The starting design was a nanobody directed against a PqqD family protein from Acidobacteriota. It lay across the target's helices and neighbouring strands, using all three complementarity-determining regions (CDRs) and part of its framework. All structures and binding effects described here came from computation rather than experiment.

Target sequence: MRPIARTNDLVVKRDTGQLYIEDVVNRKYIFLNPTSAYVWEKCDGKKDESAIAQEMGKDLGVDVSESFVSQIMNNLFAEELLVPEFM

Starting nanobody: QVQLVESGGGLVQAGGSLRLSCAASGFTISNSELWWYRQAPGKEREWVAAIIDANGATWYADSVKGRFTISRDNAKNTVYLQMNSLKPEDTAVYYCNVSQYTSRGRLPNYWGQGTQVTVSA

Co-folded model of the target and the binder:
Amino acid sequence: MRPIARTNDLVVKRDTGQLYIEDVVNRKYIFLNPTSAYVWEKCDGKKDESAIAQEMGKDLGVDVSESFVSQIMNNLFAEELLVPEFM
Amino acid sequence: QVQLVESGGGLVQAGGSLRLSCAASGFTISNSELWWYRQAPGKEREWVAAIIDANGATWYADSVKGRFTISRDNAKNTVYLQMNSLKPEDTAVYYCNVSQYTSRGRLPNYWGQGTQVTVSA
């Protein structure tokens, strides 16, 4: 799956690599720590968990597992911050 | 109930060292992202160091790289921050933070009360 970061109806504030998101439609506030923010920002409809884990590992200089990225994606879906590529 | 209790702060001269501890209760830290943040008066809270996953992958802010080391002891359910070569700009309240992933998908974001670190010139 290659999800797309939702951009509509969100007010996003970046603070030192972390994100504070106001979801105007669902009337909630969401905090993304730097790893969750990284994964969310890489979801462009063209990358799966494997691709994001490889990019993240290269950018951070550490090994990043697909399962770590998959856990983050699941949380982002539960917060309604991702859209599946097949809409 | 999840609790995080930081300790080990204090007053230290520049160039000195401190080790901070964060004792966790109510959950097991082995499968969590583990973070240290700090906040100086009048400044935004900023991340300092992290353990990202069970493989022990670590990540450091540029301002502390090479001087600070994050670690954990799963048997004691405790996270540590070893701070060496301390500088006055390291003066802050230090907080540990745990991001726990669950099958429900919601990220609980747990913070301790913080421990003061003061570095004198």
């Amino acid at each position: 799956m290659r999800p797309i970061a939702r951009t509509n109806d969100l007010v996003v504030k970046r603070d030192t690599g972390q994100l504070y998101i106001e979801d105007v439609v669902n009337r909630k506030y969401i905090f993304l720590n730097p790893t969750s923010a990284y994964v969310w920002e890489k979801c462009d409809g063209k990358k799966d968990e494997s691709a994001i884990a490889q990019e993240m590992g290269k950018d951070l200089g550490v090994d990043v597992s697909e399962s770590f990225v998959s856990q983050i994606m699941n949380n982002l879906f539960a917060e309604e911050l991702l859209v599946p590529e097949f809409m | 109930q999840v609790q995080l209790v930081e300790s080990g702060g204090g007053l230290v001269q520049a160039g000195g060292s401190l080790r901070l501890s964060c004792a966790a209760s109510g959950f097991t830290i082995s499968n969590s992202e583990l973070w240290w943040y700090r906040q100086a008066p009048g400044k935004e809270r900023e991340w300092v160091a992290a353990i990202i996953d069970a493989n022990g992958a670590t990540w450091y802010a540029d301002s502390v790289k090479g001087r600070f080391t994050i670690s954990r002891d799963n048997a004691k359910n405790t996270v540590y921050l070893q701070m060496n070569s301390l500088k006055p700009e390291d003066t802050a309240v230090y907080y540990c933070n745990v991001s726990q992933y669950t099958s429900r998908g919601r990220l609980p974001n747990y913070w301790g009360q913080g421990t003061q670190v003061t570095v004198s010139a």

Residues are numbered sequentially along each chain, not by an antibody scheme. In CDR1, Glu33 hydrogen-bonded to target Asn33 and Thr35, while Trp35 rested on target Asn33, Pro34 and Thr35. In CDR2, Ile52, Ala57 and Trp59 covered a largely nonpolar patch including target Leu60, Val62 and Phe68. CDR3 reached target Phe31 and the helix bearing Asn75, and the framework met target Asp15, Thr16 and Gln18. Each variant carried replacements in the nanobody and was compared with the template, the best design so far.

## Variant 1: CDR3

Ser99Val + Tyr101Ala left predicted binding essentially unchanged. Position 99 still grazed target Asn33. Alanine gave up the tyrosine's packing on target Gln71, Ile72 and Asn75, keeping only a light touch on Gln71, so the ring appeared dispensable in this pairing. The template was retained.

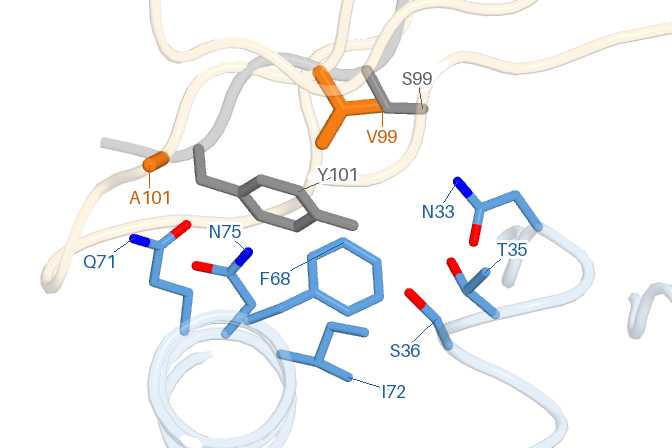
Ser99Val + Tyr101Ala near target Asn33, Gln71, Ile72 and Asn75, with old side chains gray, new ones orange and target residues blue. In every panel, a dashed line is a polar contact in that particular model; the discussion ignores those that don't recur across predictions.

## Variant 2: CDR2

Trp59Leu was expected to enhance affinity. Tryptophan had lain against target Pro34, Thr35 and Leu60, whereas leucine packed on target Leu60 and Val62. A smaller aliphatic side chain probably fitted this aliphatic pair better. This variant became the template.

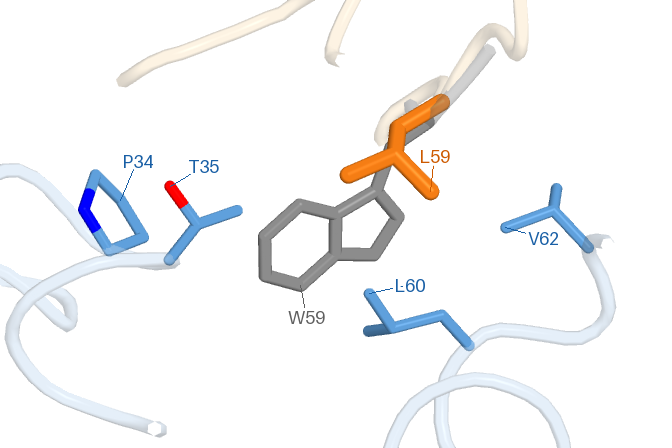
Trp59Leu beside target Pro34, Thr35, Leu60 and Val62.

## Variant 3: CDR2

Ile52Leu + Asp53Lys brought a large predicted loss and was discarded. Ile52 had packed on target Phe68, with Asp53 skirting target Asp63, Ser65 and Phe68. The variant could not be placed reliably, and either the altered branching or the charge reversal might have been responsible.

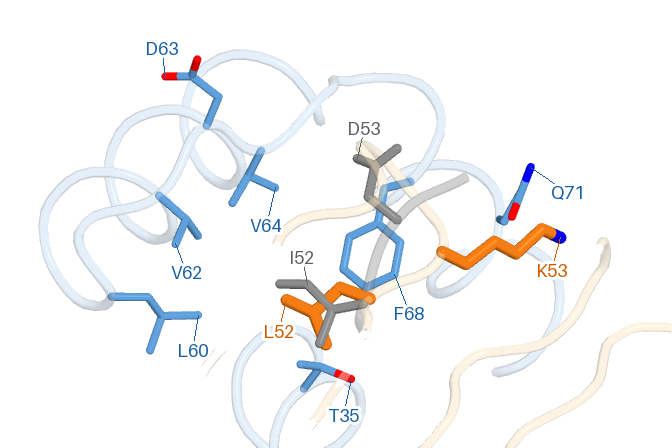
Ile52Leu + Asp53Lys, overlaid on the template's pose, near target Asp63, Val64 and Phe68.

## Variant 4: CDR2

Ile52Val alone was predicted to diminish binding and was not kept. No dependable pose emerged. Valine is one carbon shorter, so isoleucine's particular reach and shape may have mattered for packing on target Phe68.

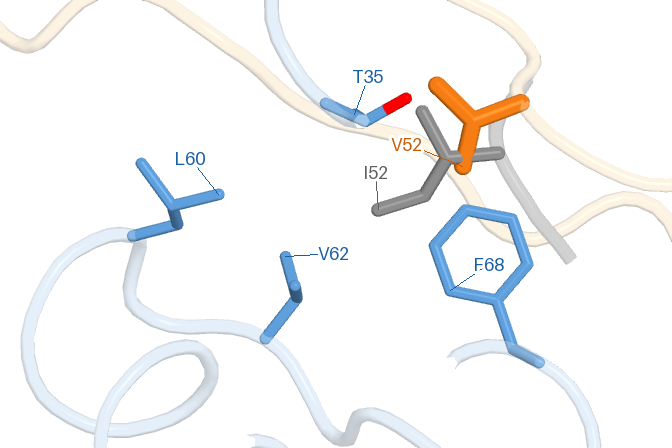
Ile52Val near target Thr35, Val62 and Phe68.

## Variant 5: CDR2 and CDR3

With Leu59Val + Gly105Leu, predicted binding was reduced, and the template stood. Valine still packed on target Leu60 and Val62, but Leu105 lost the glycine's glancing contact with target Ala78 and Glu79. The nanobody shifted, gaining hydrogen bonds to target Thr16 and Gln18 while CDR1 lost packing on target Thr35 and Phe68. The effects of the two replacements could not be separated.

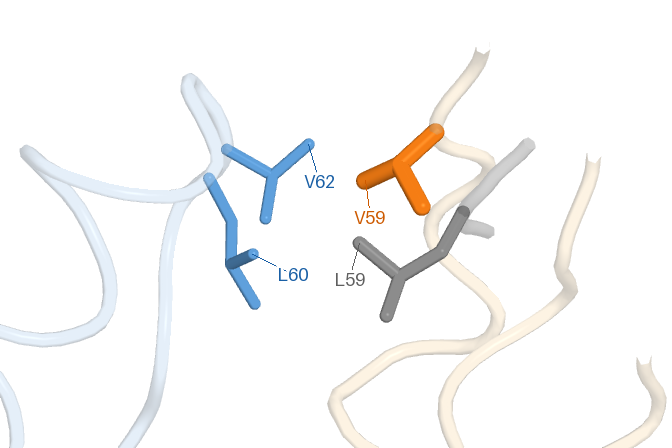
Leu59Val against target Leu60 and Val62.

## Variant 6: CDR2 and CDR3

Leu59Trp + Gly105Asn gave a predicted loss, with no trustworthy pose, and was dropped. Restoring tryptophan undid the favourable replacement beside target Leu60 and Val62, which could account for the result without any contribution from Asn105.

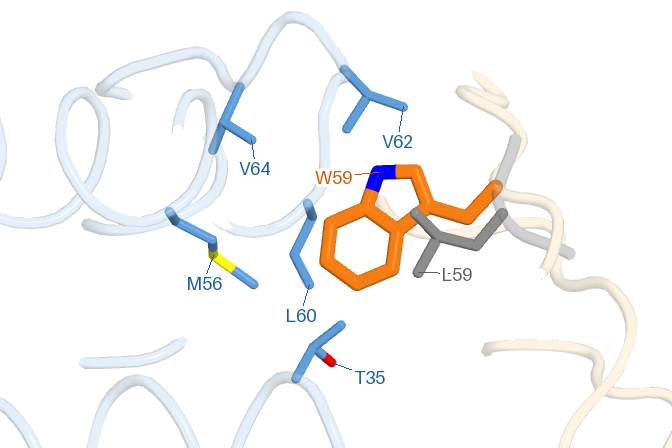
Leu59Trp among target Thr35, Leu60, Val62 and Val64.

## Variant 7: CDR2 and CDR3

Asp53Thr + Gly105Ile was expected to reduce affinity and was set aside. Both original residues had only brushed the target, and the variant's placement was uncertain, so contacts offered little explanation. Glycine may have allowed a loop shape that a branched residue resisted.

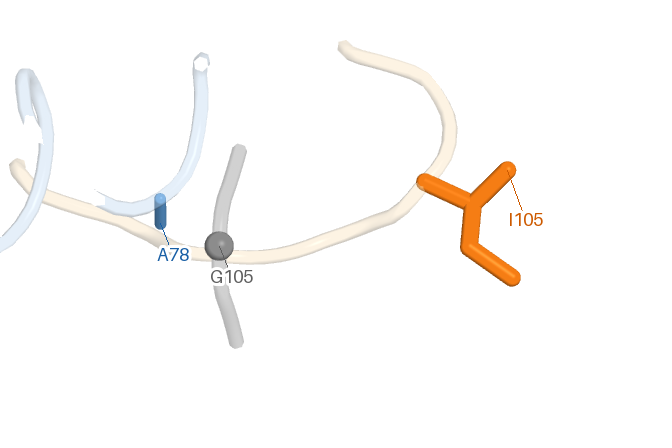
Gly105Ile, overlaid on the template's pose, near target Ala78.

## Variant 8: CDR1 and CDR3

Predicted binding fell sharply with Trp35Phe + Gly105Ala, which was rejected. No reliable pose was found. The smaller ring may have covered target Asn33, Pro34 and Thr35 less well than tryptophan, although the loss of Gly105 could also have contributed.

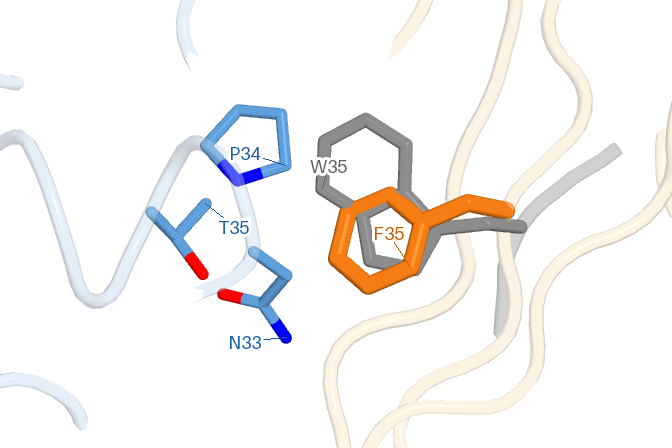
Trp35Phe beside target Asn33, Pro34 and Thr35.

## Variant 9: CDR3

Asn109Asp made no appreciable difference to predicted binding. Asparagine had packed on target Phe31, whereas the charged aspartate held no steady contact. That packing seemed to contribute little, and the template stayed.

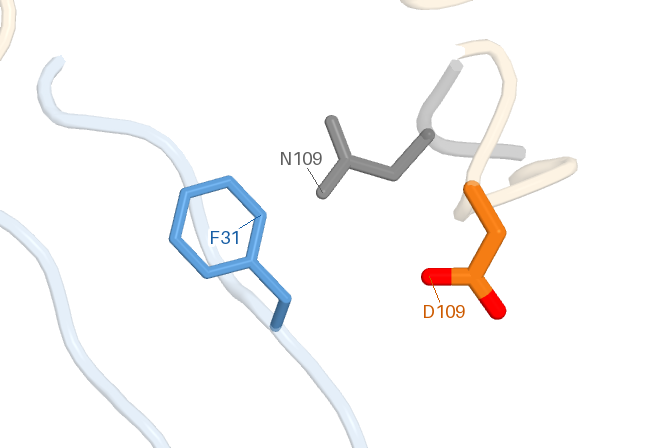
Asn109Asp near target Phe31.

## Variant 10: CDR3

Tyr101Thr was predicted to be neutral and was not adopted. The pose shifted, and a hydrogen bond to target Asn75 replaced the ring's packing on target Phe68, Gln71 and Ile72. As with alanine, this position tolerated a much smaller side chain.

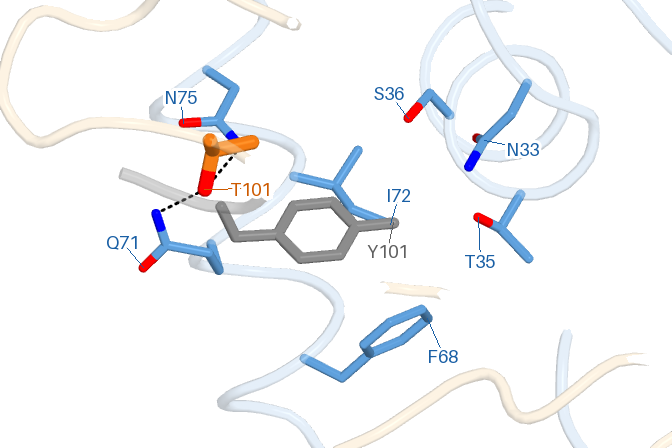
Tyr101Thr near target Phe68, Gln71, Ile72 and Asn75.

## Variant 11: CDR1 and CDR3

Glu33Thr + Asn109Val was predicted to diminish binding greatly and was discarded. Its pose could not be established. Threonine was probably too short to reproduce the glutamate's hydrogen bonds to target Asn33 and Thr35. Since position 109 had tolerated aspartate, Glu33Thr was the likelier cause, though it was never tested alone.

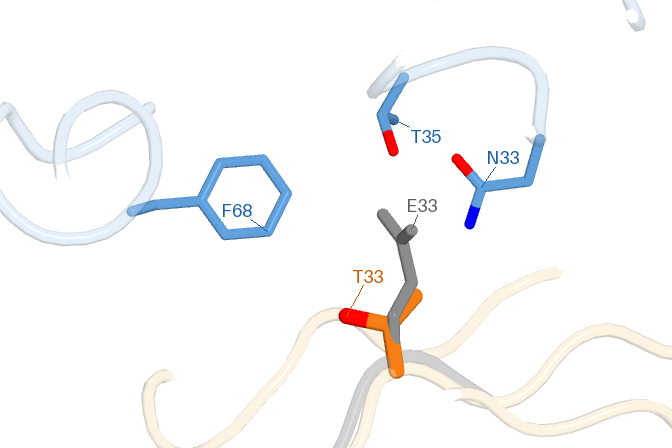
Glu33Thr, overlaid on the template's pose, near target Asn33, Thr35 and Phe68.

## Variant 12: CDR3

After Leu107Asn, predicted binding was about the same. Leucine had grazed target Asn75 and Glu79, whereas asparagine packed on Asn75 and formed a backbone hydrogen bond with it. The nanobody's Arg106 also gained a salt bridge to target Glu79. These polar contacts may only have repaid the cost of displacing water, and the template was kept.

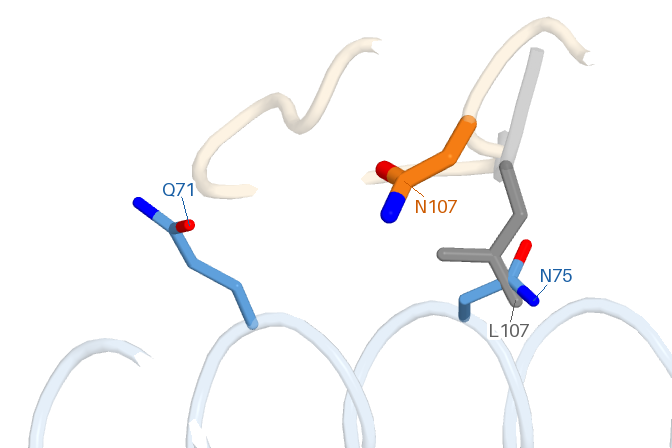
Leu107Asn near target Gln71 and Asn75, with the template overlaid on the new pose.

## Variant 13: CDR3

Tyr101His + Arg106His produced neither a predicted gain nor a loss. His101 kept the packing on target Gln71 and Ile72 and traded contact with target Phe68 for a hydrogen bond to Asn75. His106, like the arginine, only skimmed target Glu79. Neither replacement was carried forward here.

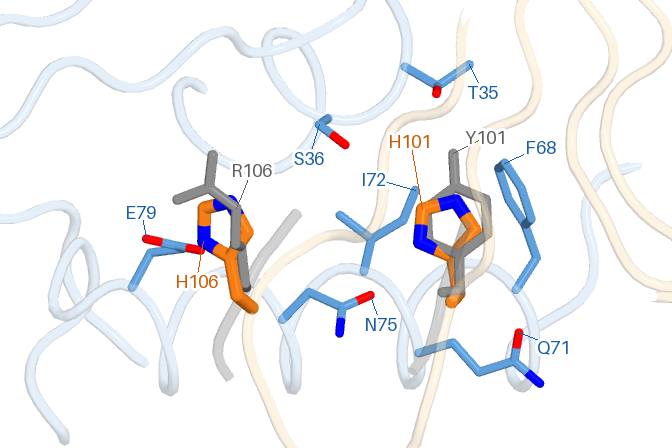
Tyr101His + Arg106His near target Gln71, Ile72, Asn75 and Glu79.

## Variant 14: CDR2 and CDR3

Ala54Gly + Pro108Asp yielded a large predicted gain and became the template. Neither position held a steady target contact before or after. Elsewhere, the nanobody's Tyr101 gained a hydrogen bond to target Ser36 and left target Gln71. Both replacements relax backbone restrictions, so the loops may have settled better, but the contacts alone did not explain the size of the gain.

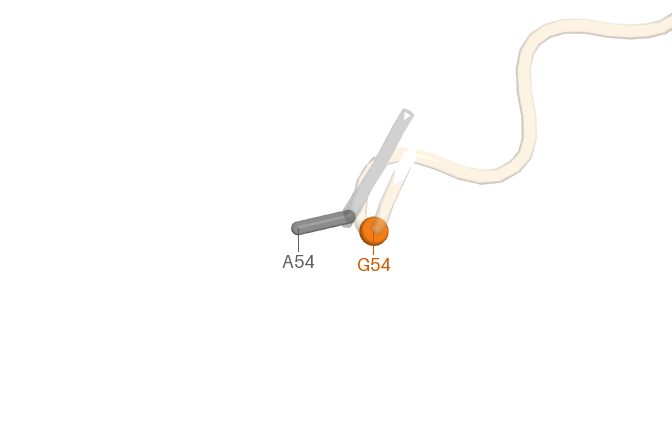
Ala54Gly, with no target residue close enough to be drawn.

## Variant 15: CDR2 and CDR3

Asn55Gly + Arg106His was predicted to boost binding, and both replacements were carried forward. His106 hydrogen-bonded to target Glu79, which arginine had only brushed. Gly55 lost a faint contact with target Ser65, but nearby Asp53 now hydrogen-bonded to that serine's side chain and backbone. Because Arg106His had also appeared in a neutral variant, the benefit may have depended on the added glycine or the newer template.

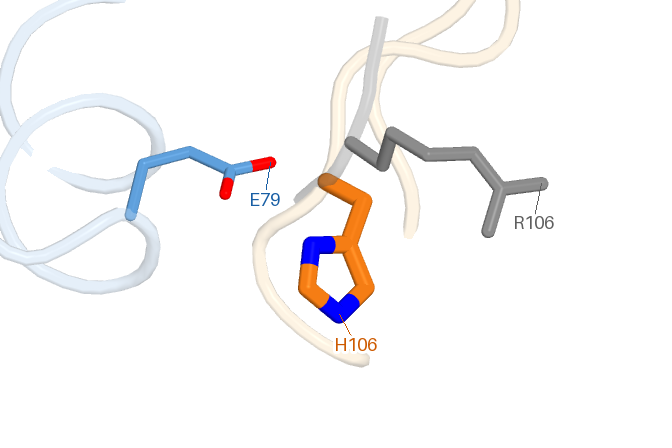
Arg106His beside target Glu79.

## Variant 16: CDR3

Gly105Ser + Asn109Lys led to a predicted loss and was not retained. Neither new residue engaged the target steadily, removing the packing on target Phe31. The nanobody's His106 lost its hydrogen bond to target Glu79, and Tyr101 moved from target Ile72 and Asn75 to Phe68, suggesting a rearranged CDR3.

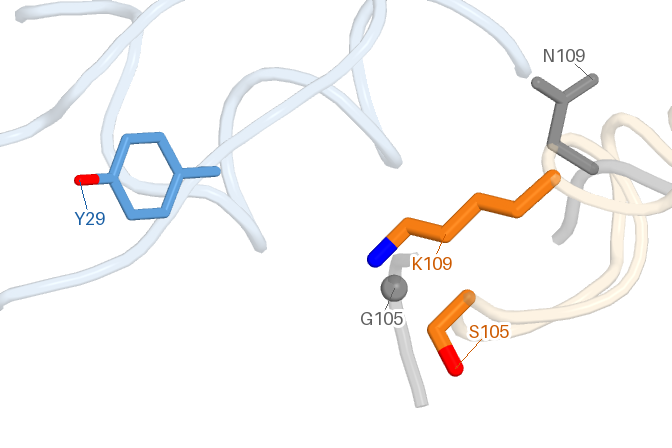
Gly105Ser + Asn109Lys near target Tyr29, with the template overlaid on the new pose.

## Variant 17: CDR1

Trp35Val was expected to reduce affinity severely and was rejected. Tryptophan had covered target Pro34 and Thr35, and with valine no credible pose remained. This single replacement suggested that the broad ring was needed, as flat aromatic faces pack well against proline.

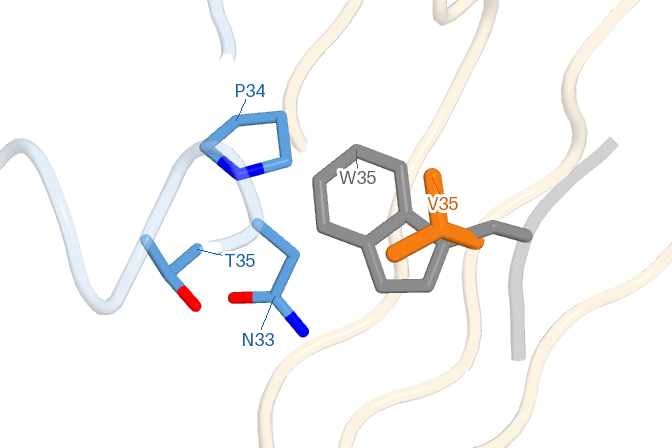
Trp35Val beside target Asn33, Pro34 and Thr35.

## Variant 18: CDR2 and CDR3

Asp53Tyr + Leu107Tyr caused a large predicted loss, so the template remained. Tyr53 packed on target Val64 and Phe68 but forfeited the aspartate's hydrogen bonds to target Ser65. Tyr107 packed on target Phe31, Leu32, Asn33 and Ser36, where leucine had made only light contact, and hydrogen-bonded to Ser36. The pose shifted, however, and CDR1 lost packing on target Thr35 and Phe68. The added bulk may have pushed the nanobody out of a better fit.

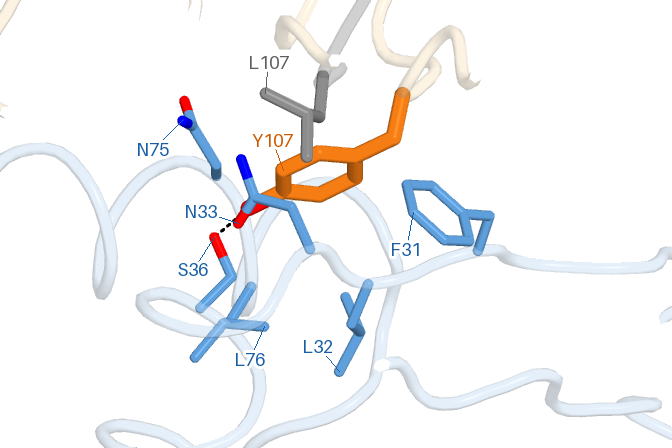
Leu107Tyr against target Phe31, Leu32, Asn33 and Ser36.

## Variant 19: CDR2 and CDR3

Predicted binding was improved by Ala57Met + Asp108Leu, and both were kept. Alanine had reached only target Val62, while the longer, flexible methionine also packed on target Val64 and Phe68. Leu108 grazed target Phe31. In the shifted pose, Leu107 packed on that ring, Asn97 hydrogen-bonded to target Gln18, and framework Glu44 escaped the like charge of target Asp15. Fuller nonpolar coverage plausibly helped, although neither replacement was isolated.

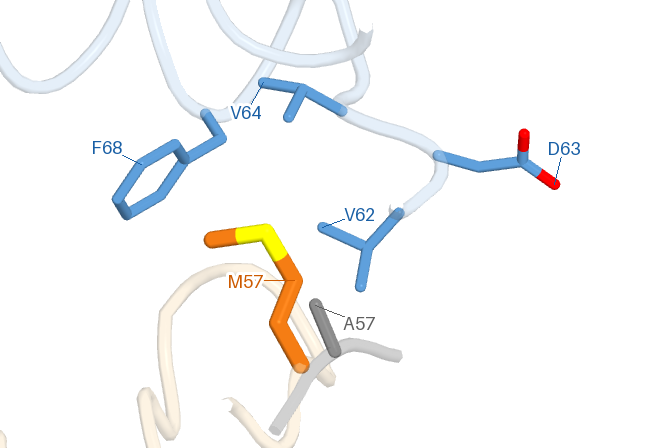
Ala57Met against target Val62, Val64 and Phe68.

## The final design

Variant 19 was the best design overall, with a confidently modelled interface and a large predicted gain over the start. Relative to the starting nanobody, it carried Ala54Gly + Asn55Gly + Ala57Met + Trp59Leu + Arg106His + Pro108Leu.

Final nanobody: QVQLVESGGGLVQAGGSLRLSCAASGFTISNSELWWYRQAPGKEREWVAAIIDGGGMTLYADSVKGRFTISRDNAKNTVYLQMNSLKPEDTAVYYCNVSQYTSRGHLLNYWGQGTQVTVSA

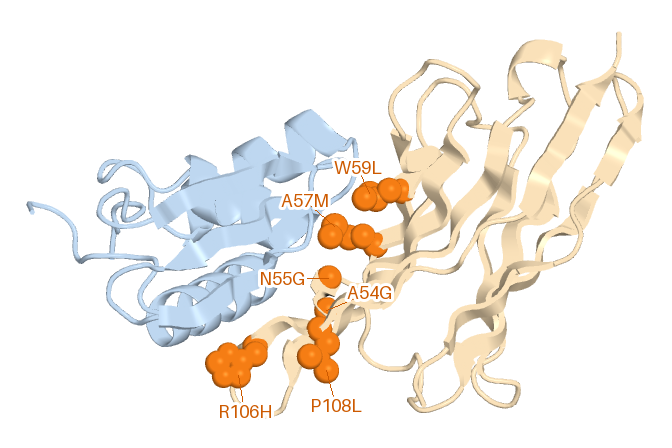
The final complex, with the target pale blue, the nanobody pale orange and side chains that differ from the start as orange spheres.

The predictions favoured a binder with tryptophan at position 35 over target Pro34, and glutamate at 33 hydrogen-bonding to target Asn33 and Thr35. The target's patch of Leu60, Val62, Val64 and Phe68 was best served by flexible or branched nonpolar side chains: Ile52, Met57 and Leu59. Single replacements supported Trp35, Ile52 and Leu59 directly, whereas the other preferences rested on pairs. Glycines at 54 and 55 and removal of Pro108 accompanied predicted gains, perhaps through loop shape.

In CDR3, Leu107 covered target Phe31, and polar residues reached target Gln18, Tyr20 and Glu79, though positions 101, 107 and 109 each tolerated some change. The predictions argued against shrinking Trp35 or Ile52, returning to tryptophan at 59 and, less certainly, replacing Glu33, Asp53 or Gly105. They also disfavoured extra bulk that gained local contacts at the expense of CDR1's packing.